# Mutational analysis of a minibinder for the Rut operon repressor

The starting design was an 87-residue, three-helix minibinder modelled against the Rut operon repressor from Alphaproteobacteria. All structures and outcomes here were computed rather than measured, so every effect on binding is a prediction.

Target sequence: MPKIIDHDAHSQDLARRAAAYFSQHGYGGTSMRKIAQHLGLSKSALYHYFPTKEALFLACTRQVMPGMDALPQDVTGSETDRLQALKEMMGQDFAAEMALIFDYLRGKSQAEIAQDEAMQLALSAYRGAVAAIVGETRSEQVLAQIMGELMLAYLSGGKAIDRT

Starting design: EMFLERMLLKNMKRVSKEIKKLNKKELSKEELELIERYKKASSAFTKYLEELKKNGYDKKEYDRLFSKALLVTIDMTVALKKIKRRQ

In silico complex, binder last:
């Protein structure tokens, strides 16, 4: 039965709070027990959200300001503001970037593309940025929407209209 | 990697230039803190890129520094728009 609480939002909050502990003690210098203690959780409660120390550490790497209080939204913007800024940054040279990507991928099979480390890194970075804004659960769908909007703008010669 | 990296570096240059034009006496404590977080994360990423020429590539460290620099650059982009509207 799904919980009423947003699992990704809570997981992201736990990762944000754990990031300072990792920064202070390092990956190898701590354990899930000590991290749970720092967070005020039982070990089993922490494992509910992060099956391994590696999973928790990876979630921590997506935090911009580890262990520091979030700044007010009137400074950093709402989710919508941040997604719009990301979309605008991606769109500045979108046509040129897509041309380079297609040229790079030319002649590769689907199997070769699936194993391509540069594409894996790029997708991981995009998903990570979006996940830091909207959470893991929504990240793939939101990234796909942004990419689709940019592609439609490109294919229309810039005539697509952003209805925000 | 190279595609997103170029985008980020270009936007970091733009953001840094815009920060230099701000009257910092008119900024809130929270806006000044964001600028400091931006400078720290962007400097860490660019310093890592310079060291790659000597020390080699570490995927985990690259991903970590890139992601932090990207997100804080997004936050600064939003903040700069709000500051400009106010002025």

The binder's first helix lay against target Met89, Met90 and Tyr126, and its second near target Pro72 and Val75. The third covered target Ala85 and Leu86 and formed salt bridges with target Asp81, Arg82 and Glu88. Each trial mutated the best design so far, called the parent sequence. Residues belong to the binder unless marked as the target's.

(1) With Glu1Asp, Arg6Asn and Lys10Asn, predicted binding increased. In the first helix, Asn10 replaced a salt bridge to target Asp93 with a hydrogen bond, while Asn6 made only glancing contact. The pose shifted, bringing Asp1 against target Val64 and Met2 against target Cys60. This N-terminal anchoring may explain the gain, and all three mutations were carried forward.

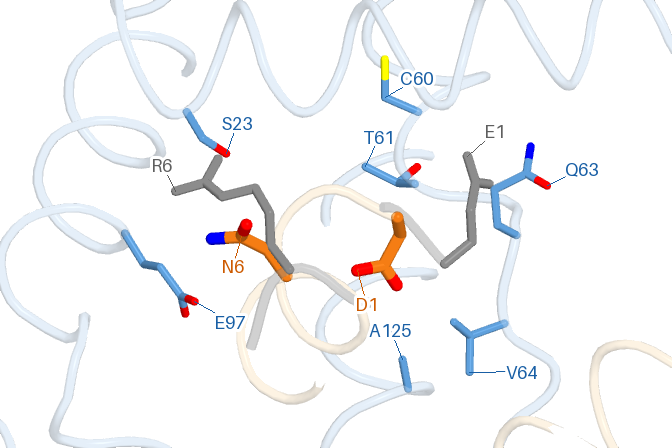
Glu1Asp and Arg6Asn near target Ser23, Val64 and Glu97, with the old binder laid onto the new pose (old side chains gray, new ones orange, target residues blue). In every panel, a dashed line is a polar contact in that particular model; some don't hold up in repeat predictions, and the text doesn't count them.

(2) The computed effect of Glu5Asp, Met7His, Asp63Trp and Leu70Val on binding was strongly unfavorable. The shorter Asp5 lost the salt bridge to target Arg16, His7 left target Met89, and Val70 only grazed target Ala129. In a different pose, the bulky Trp63 of the third helix lay against target Phe22, Phe57 and Cys60, possibly competing for the site of Met2.

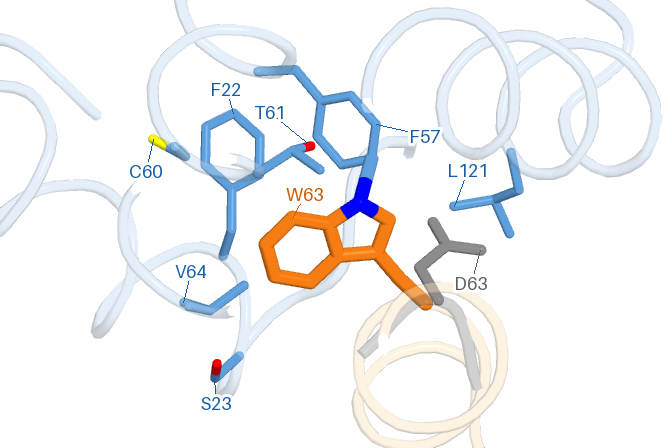
Asp63Trp with target Phe22, Phe57 and Cys60, the old binder laid onto the new pose.

(3) The Met2Phe, Asn11Gln and Val78Lys variant was predicted to bind far less avidly than the parent sequence. No reliable pose emerged. In the parent, Met2 nestled among target Ala19, Phe22, Phe57, Cys60 and Leu100, Asn11 hydrogen-bonded to the target Met89 backbone, and Val78 touched target Asp81. Larger side chains may not have fitted these sites.

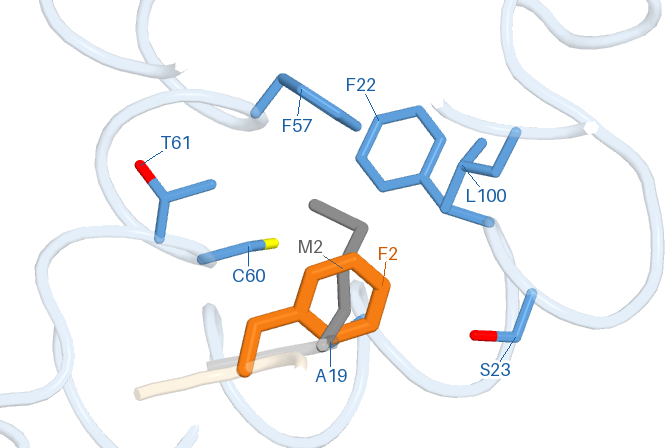
Met2Phe with target Ala19, Phe22, Phe57 and Leu100.

(4) By the model's reckoning, the Asp1Glu and Leu71Asn variant was a stronger binder than the parent sequence. The restored Glu1, one carbon longer than aspartate, formed a salt bridge with target Arg16. In the third helix, Asn71 traded nonpolar contact with the target's own Leu71 for a hydrogen bond to target Arg82. Either polar pairing could have helped, and both mutations were kept.

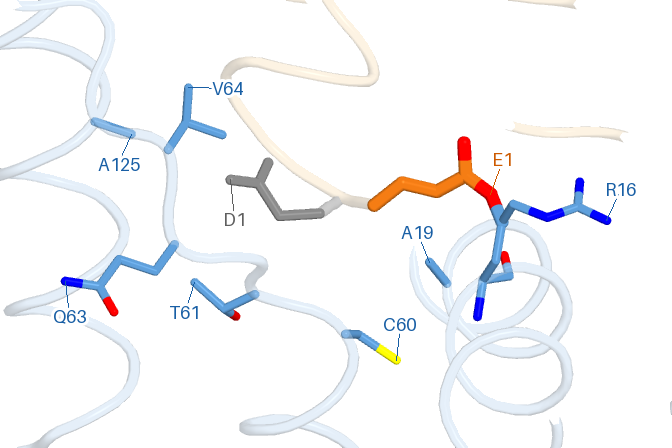
Asp1Glu with target Arg16, Cys60 and Val64.

(5) Between the parent sequence and the Asn6Arg, Lys59Arg, Asp63Asn and Ala79Gln variant, the better predicted binder was the variant. The restored Arg6 bridged the acidic target residues Asp93 and Glu97. Arg59, in place of a loosely engaged lysine, hydrogen-bonded to the backbone of target Arg62 and Met65, and Asn63 moved its backbone partner from target Met65 to Gly67. Position 79 stayed out of contact. All four were adopted, their separate contributions unknown.

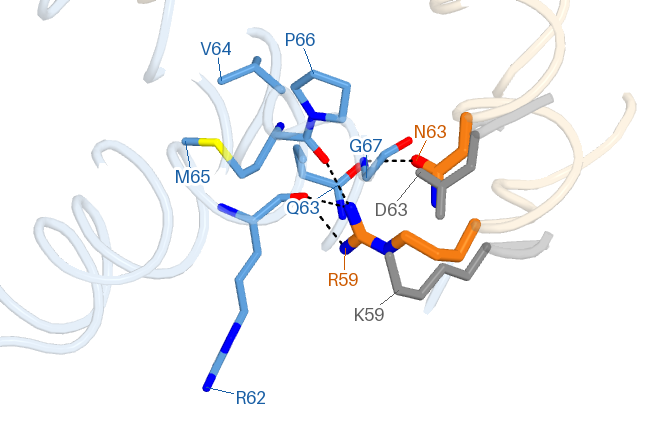
Asp63Asn and Lys59Arg with target Arg62, Met65 and Gly67.

(6) For Met2Lys, Leu4Phe and Tyr62Phe, predicted binding fell sharply. Lys2 abandoned the hydrophobic pocket, where a charge would probably be costly. Phe62, lacking the hydroxyl, lost the hydrogen bond to the target Val64 backbone. Phe4 left target Pro66 and reached target Ile101 and Leu123, but in a different pose.

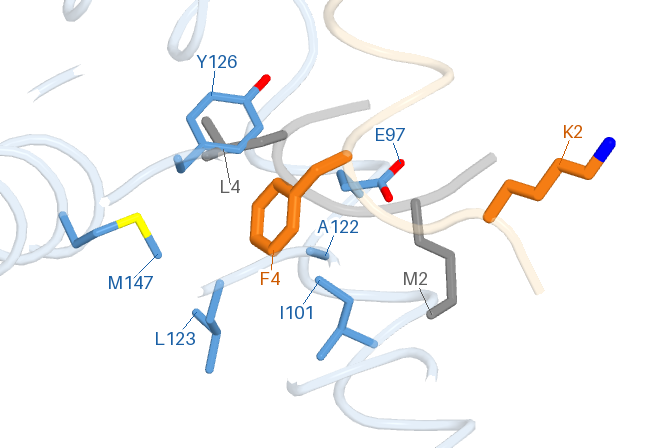
Leu4Phe and Met2Lys with target Ile101, Leu123 and Tyr126, the old binder laid onto the new pose.

(7) The modelled effect of Met2Arg and Phe66Leu on binding was highly unfavorable. Arg2 also left the pocket, hydrogen-bonding instead to the target Arg62 backbone. Leu66 touched target Met65, whereas the aromatic ring had covered target Pro66 and Met68. The pose shifted, and Phe3 and Leu4 lost their backbone hydrogen bonds to target Glu97 and Tyr126.

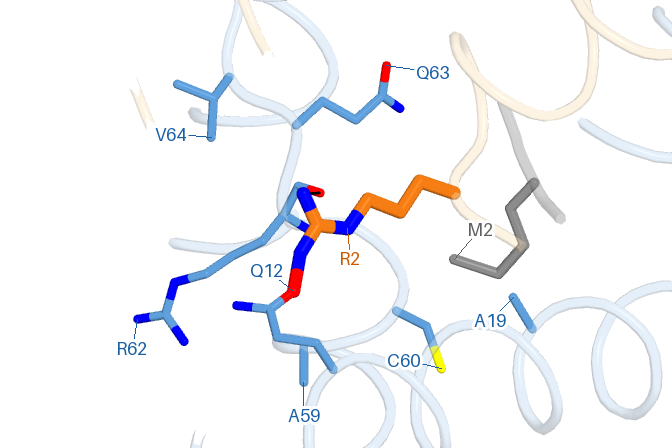
Met2Arg with target Cys60, Arg62 and Gln63.

(8) The Phe66His, Val78Glu and Lys81Tyr variant was expected to bind much less avidly than the parent sequence. Its pose was uncertain, so explanations remained tentative. His66 brought polarity to a nonpolar patch, Glu78 put an acid where valine had touched target Asp81, and Tyr81 could not preserve the salt bridge to target Glu88.

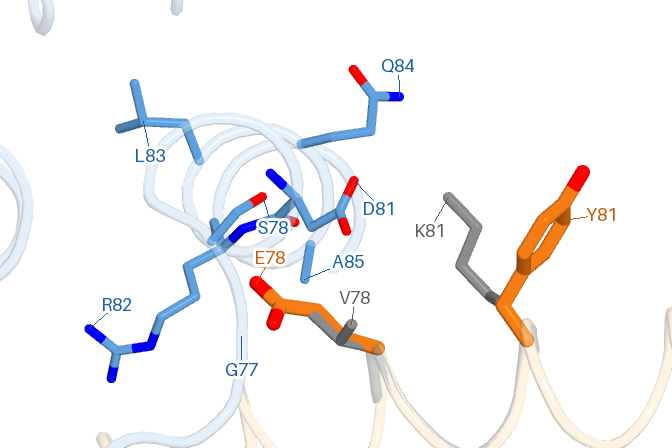
Val78Glu and Lys81Tyr near target Asp81, Arg82 and Ala85, the variant laid onto the earlier design's pose.

(9) The model rated the Arg14Lys, Tyr62Phe, Leu70Arg and Ile74Thr variant a far weaker binder than the parent sequence. It too could not be placed with confidence. Arg14 had been peripheral, but Leu70 and Ile74 had rested on target Met68 and Met89, respectively. Charged or polar replacements plausibly suited these methionines poorly, and the Tyr62 hydroxyl was again missing.

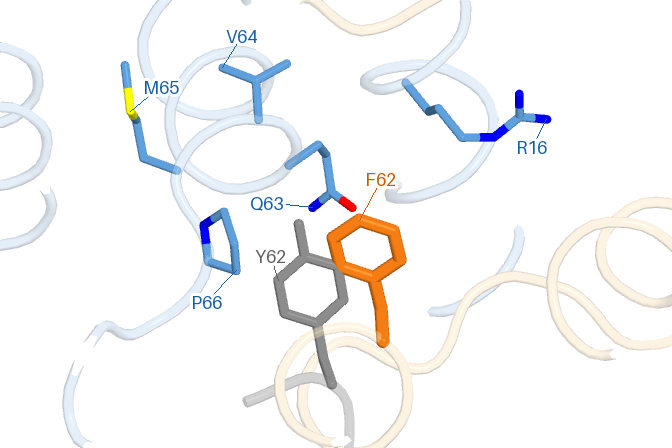
Tyr62Phe with target Val64, Met65 and Pro66.

(10) Of the parent sequence and the Leu4Val, Glu5Met and Leu70Ala variant, the parent was predicted to bind better. The smaller Val4 still touched target Ala125 and Tyr126 but lost target Pro66 and the backbone hydrogen bond to target Tyr126. Uncharged Met5 forfeited the salt bridge to target Arg16. Ala70 still reached target Met68, suggesting that the cost lay mainly in the first helix.

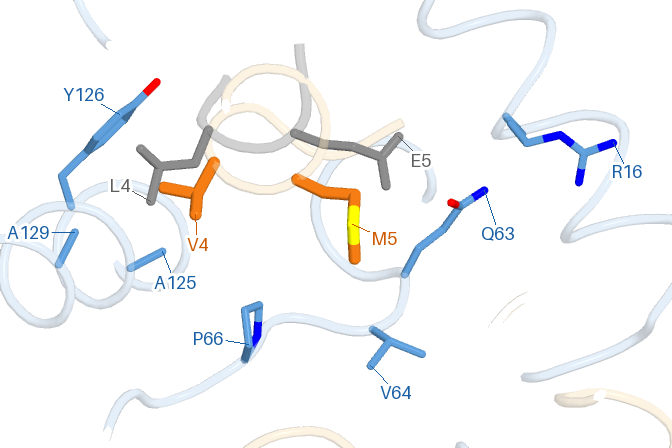
Leu4Val and Glu5Met with target Arg16, Pro66 and Tyr126.

(11) With Met2Asn and Phe66Arg, computed binding decreased greatly. The small, polar Asn2 made no lasting contact, and Arg66 left target Pro66 and Met68. As in trial 7, the pose shifted and Phe3 and Leu4 lost their backbone hydrogen bonds, suggesting that one or both nonpolar residues had held the N-terminus in place.

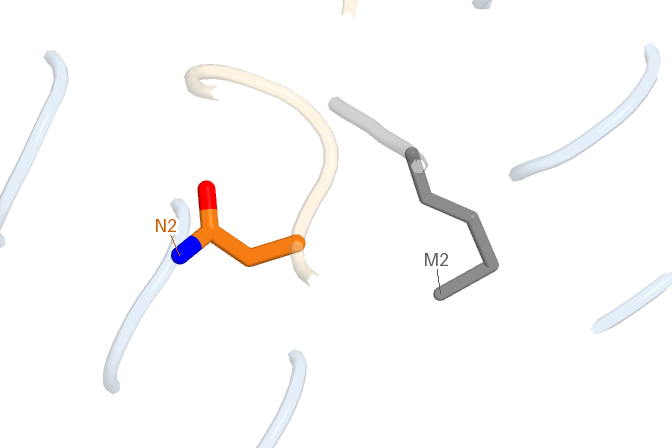
Met2Asn, the old binder laid onto the new pose, with no target residue near enough to be drawn.

(12) The predicted effect of Phe3Asp, Glu5Met, Arg6Lys and Leu34His on binding was markedly unfavorable. Asp3 surrendered the ring's packing against target Phe57, Thr61, Met65, Ile101 and Tyr126, probably a major cost, and Met2 slid out of its pocket. Met5 again lacked the salt bridge to target Arg16, and Lys6 paired with target Glu97 but not Asp93. Position 34, in the second helix, had scarcely been engaged.

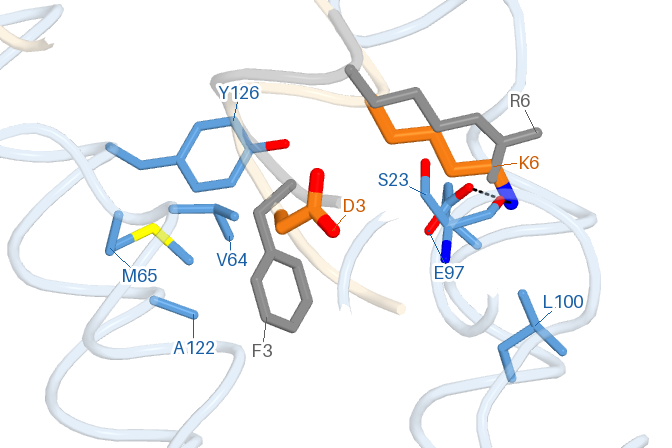
Phe3Asp and Arg6Lys with target Ser23, Glu97 and Tyr126.

(13) The Lys53Arg, Tyr57Trp and Arg64Ala variant was expected to bind about as well as the parent sequence. Arg53 preserved the salt bridge to target Asp13, and Trp57, in a loop, kept an aromatic ring on target Gln12 while also reaching target Gln63. Position 64 made no steady contact either way. The chemistry was largely conserved, and the parent sequence was retained.

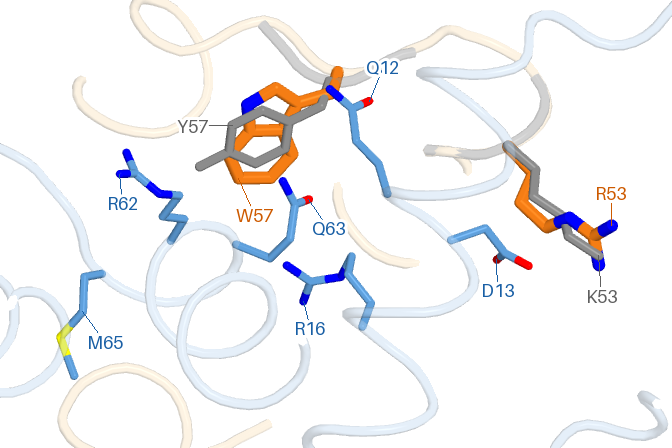
Tyr57Trp and Lys53Arg with target Gln12, Asp13 and Gln63.

(14) In the model, the Asn11Glu and Asp75Glu variant was a much weaker binder than the parent sequence. Glu11 lost hydrogen bonds to target Gln92 and the target Met89 backbone. Glu75 stayed on target Val75 and Thr76, but lost the salt bridge to target Arg82 and the hydrogen bond to the target Gly77 backbone. Since its charge was unchanged, side-chain length seemed to matter there.

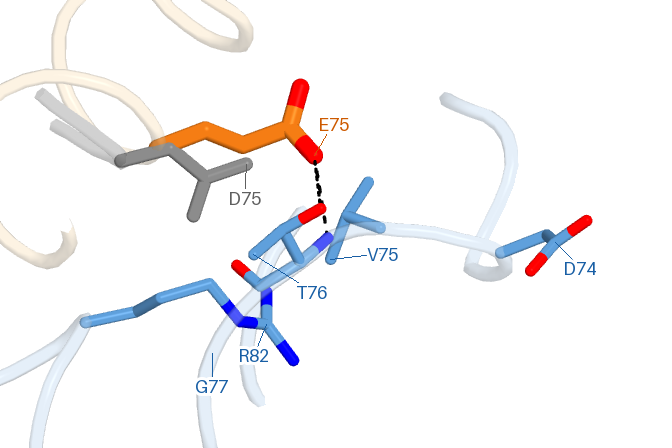
Asp75Glu with target Thr76, Gly77 and Arg82.

(15) Comparing the parent sequence with the Arg6Met, Leu34Tyr, Tyr62His and Lys82Gln variant, the model favored the parent as a binder. Met6 lost both salt bridges, and His62 only brushed target Val64, without the tyrosine's hydrogen bond. Tyr34 gained packing on target Thr76, apparently too little to compensate, while Gln82 gave up only a marginal contact with target Asp81.

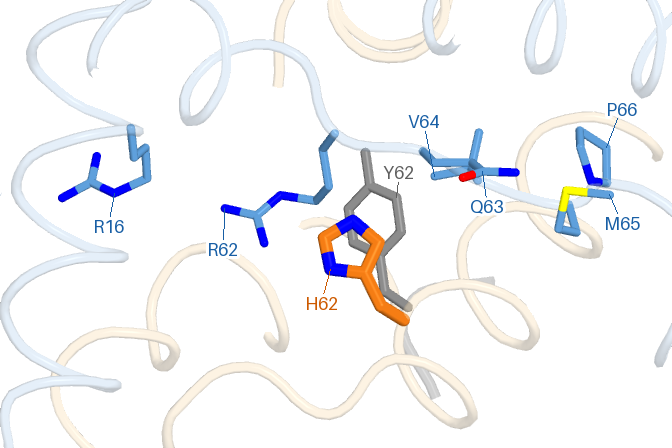
Tyr62His with target Val64, Met65 and Pro66.

(16) For Arg6Lys, Asn11Pro, Phe66His and Ser67Ala, the predicted change in binding was a large decrease. No dependable pose was found. Proline could have distorted the first helix while removing the hydrogen bonds of Asn11. Lys6 and His66 altered residues that had engaged target Asp93 and Met68, respectively, whereas Ser67 had hardly touched the target.

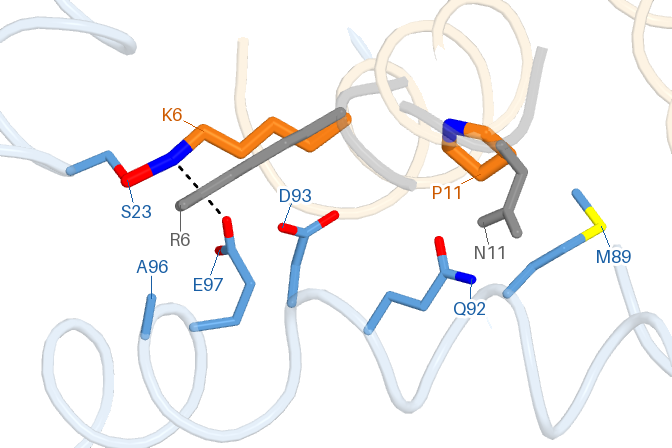
Arg6Lys and Asn11Pro with target Met89, Gln92, Asp93 and Glu97.

The best design overall came from trial 5 and was predicted to bind far better than the start, with a confidently modelled interface. Because positions 1 and 6 had reverted, it differed only by Lys10Asn, Lys59Arg, Asp63Asn, Leu71Asn and Ala79Gln.

Final design: EMFLERMLLNNMKRVSKEIKKLNKKELSKEELELIERYKKASSAFTKYLEELKKNGYDRKEYNRLFSKALNVTIDMTVQLKKIKRRQ

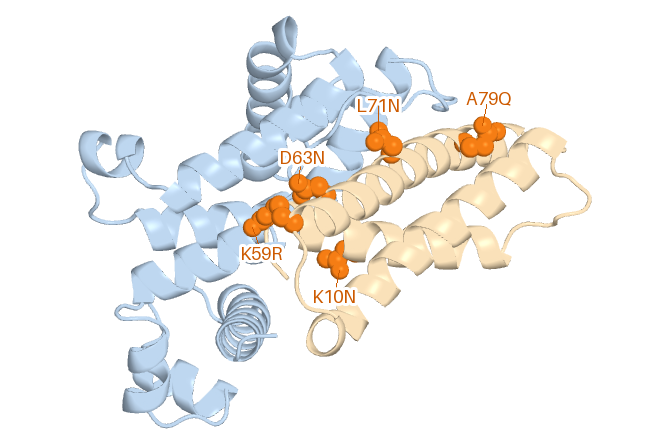
The final complex, with the target pale blue, the binder pale orange and side chains that differ from the start as orange spheres.

Mutations were always combined, so preferences at single positions remained inferences. The predictions favored a hydrophobic N-terminal anchor, with Met2 in the pocket around target Phe57 and Leu100, and Phe3 and Leu4 against target Tyr126. They also favored aromatic Phe66 on target Pro66 and Met68, and nonpolar Met7 and Ile74 on target Met89.

Around these contacts, the models preferred complementary charges: Glu5 for target Arg16, Arg6 for target Asp93 and Glu97, a basic residue at 53 for target Asp13, the short Asp75 for target Arg82, and Lys81 for target Glu88. Arg59, Tyr62 and Asn63 hydrogen-bonded to the target backbone from Arg62 to Gly67, and Asn10, Asn11 and Asn71 to target Asp93, Gln92 and Arg82, respectively. The predictions argued against replacing Met2, Asn11 or Phe66, placing charge at 3, 70 or 78, adding bulk at 63, and removing the Tyr62 hydroxyl.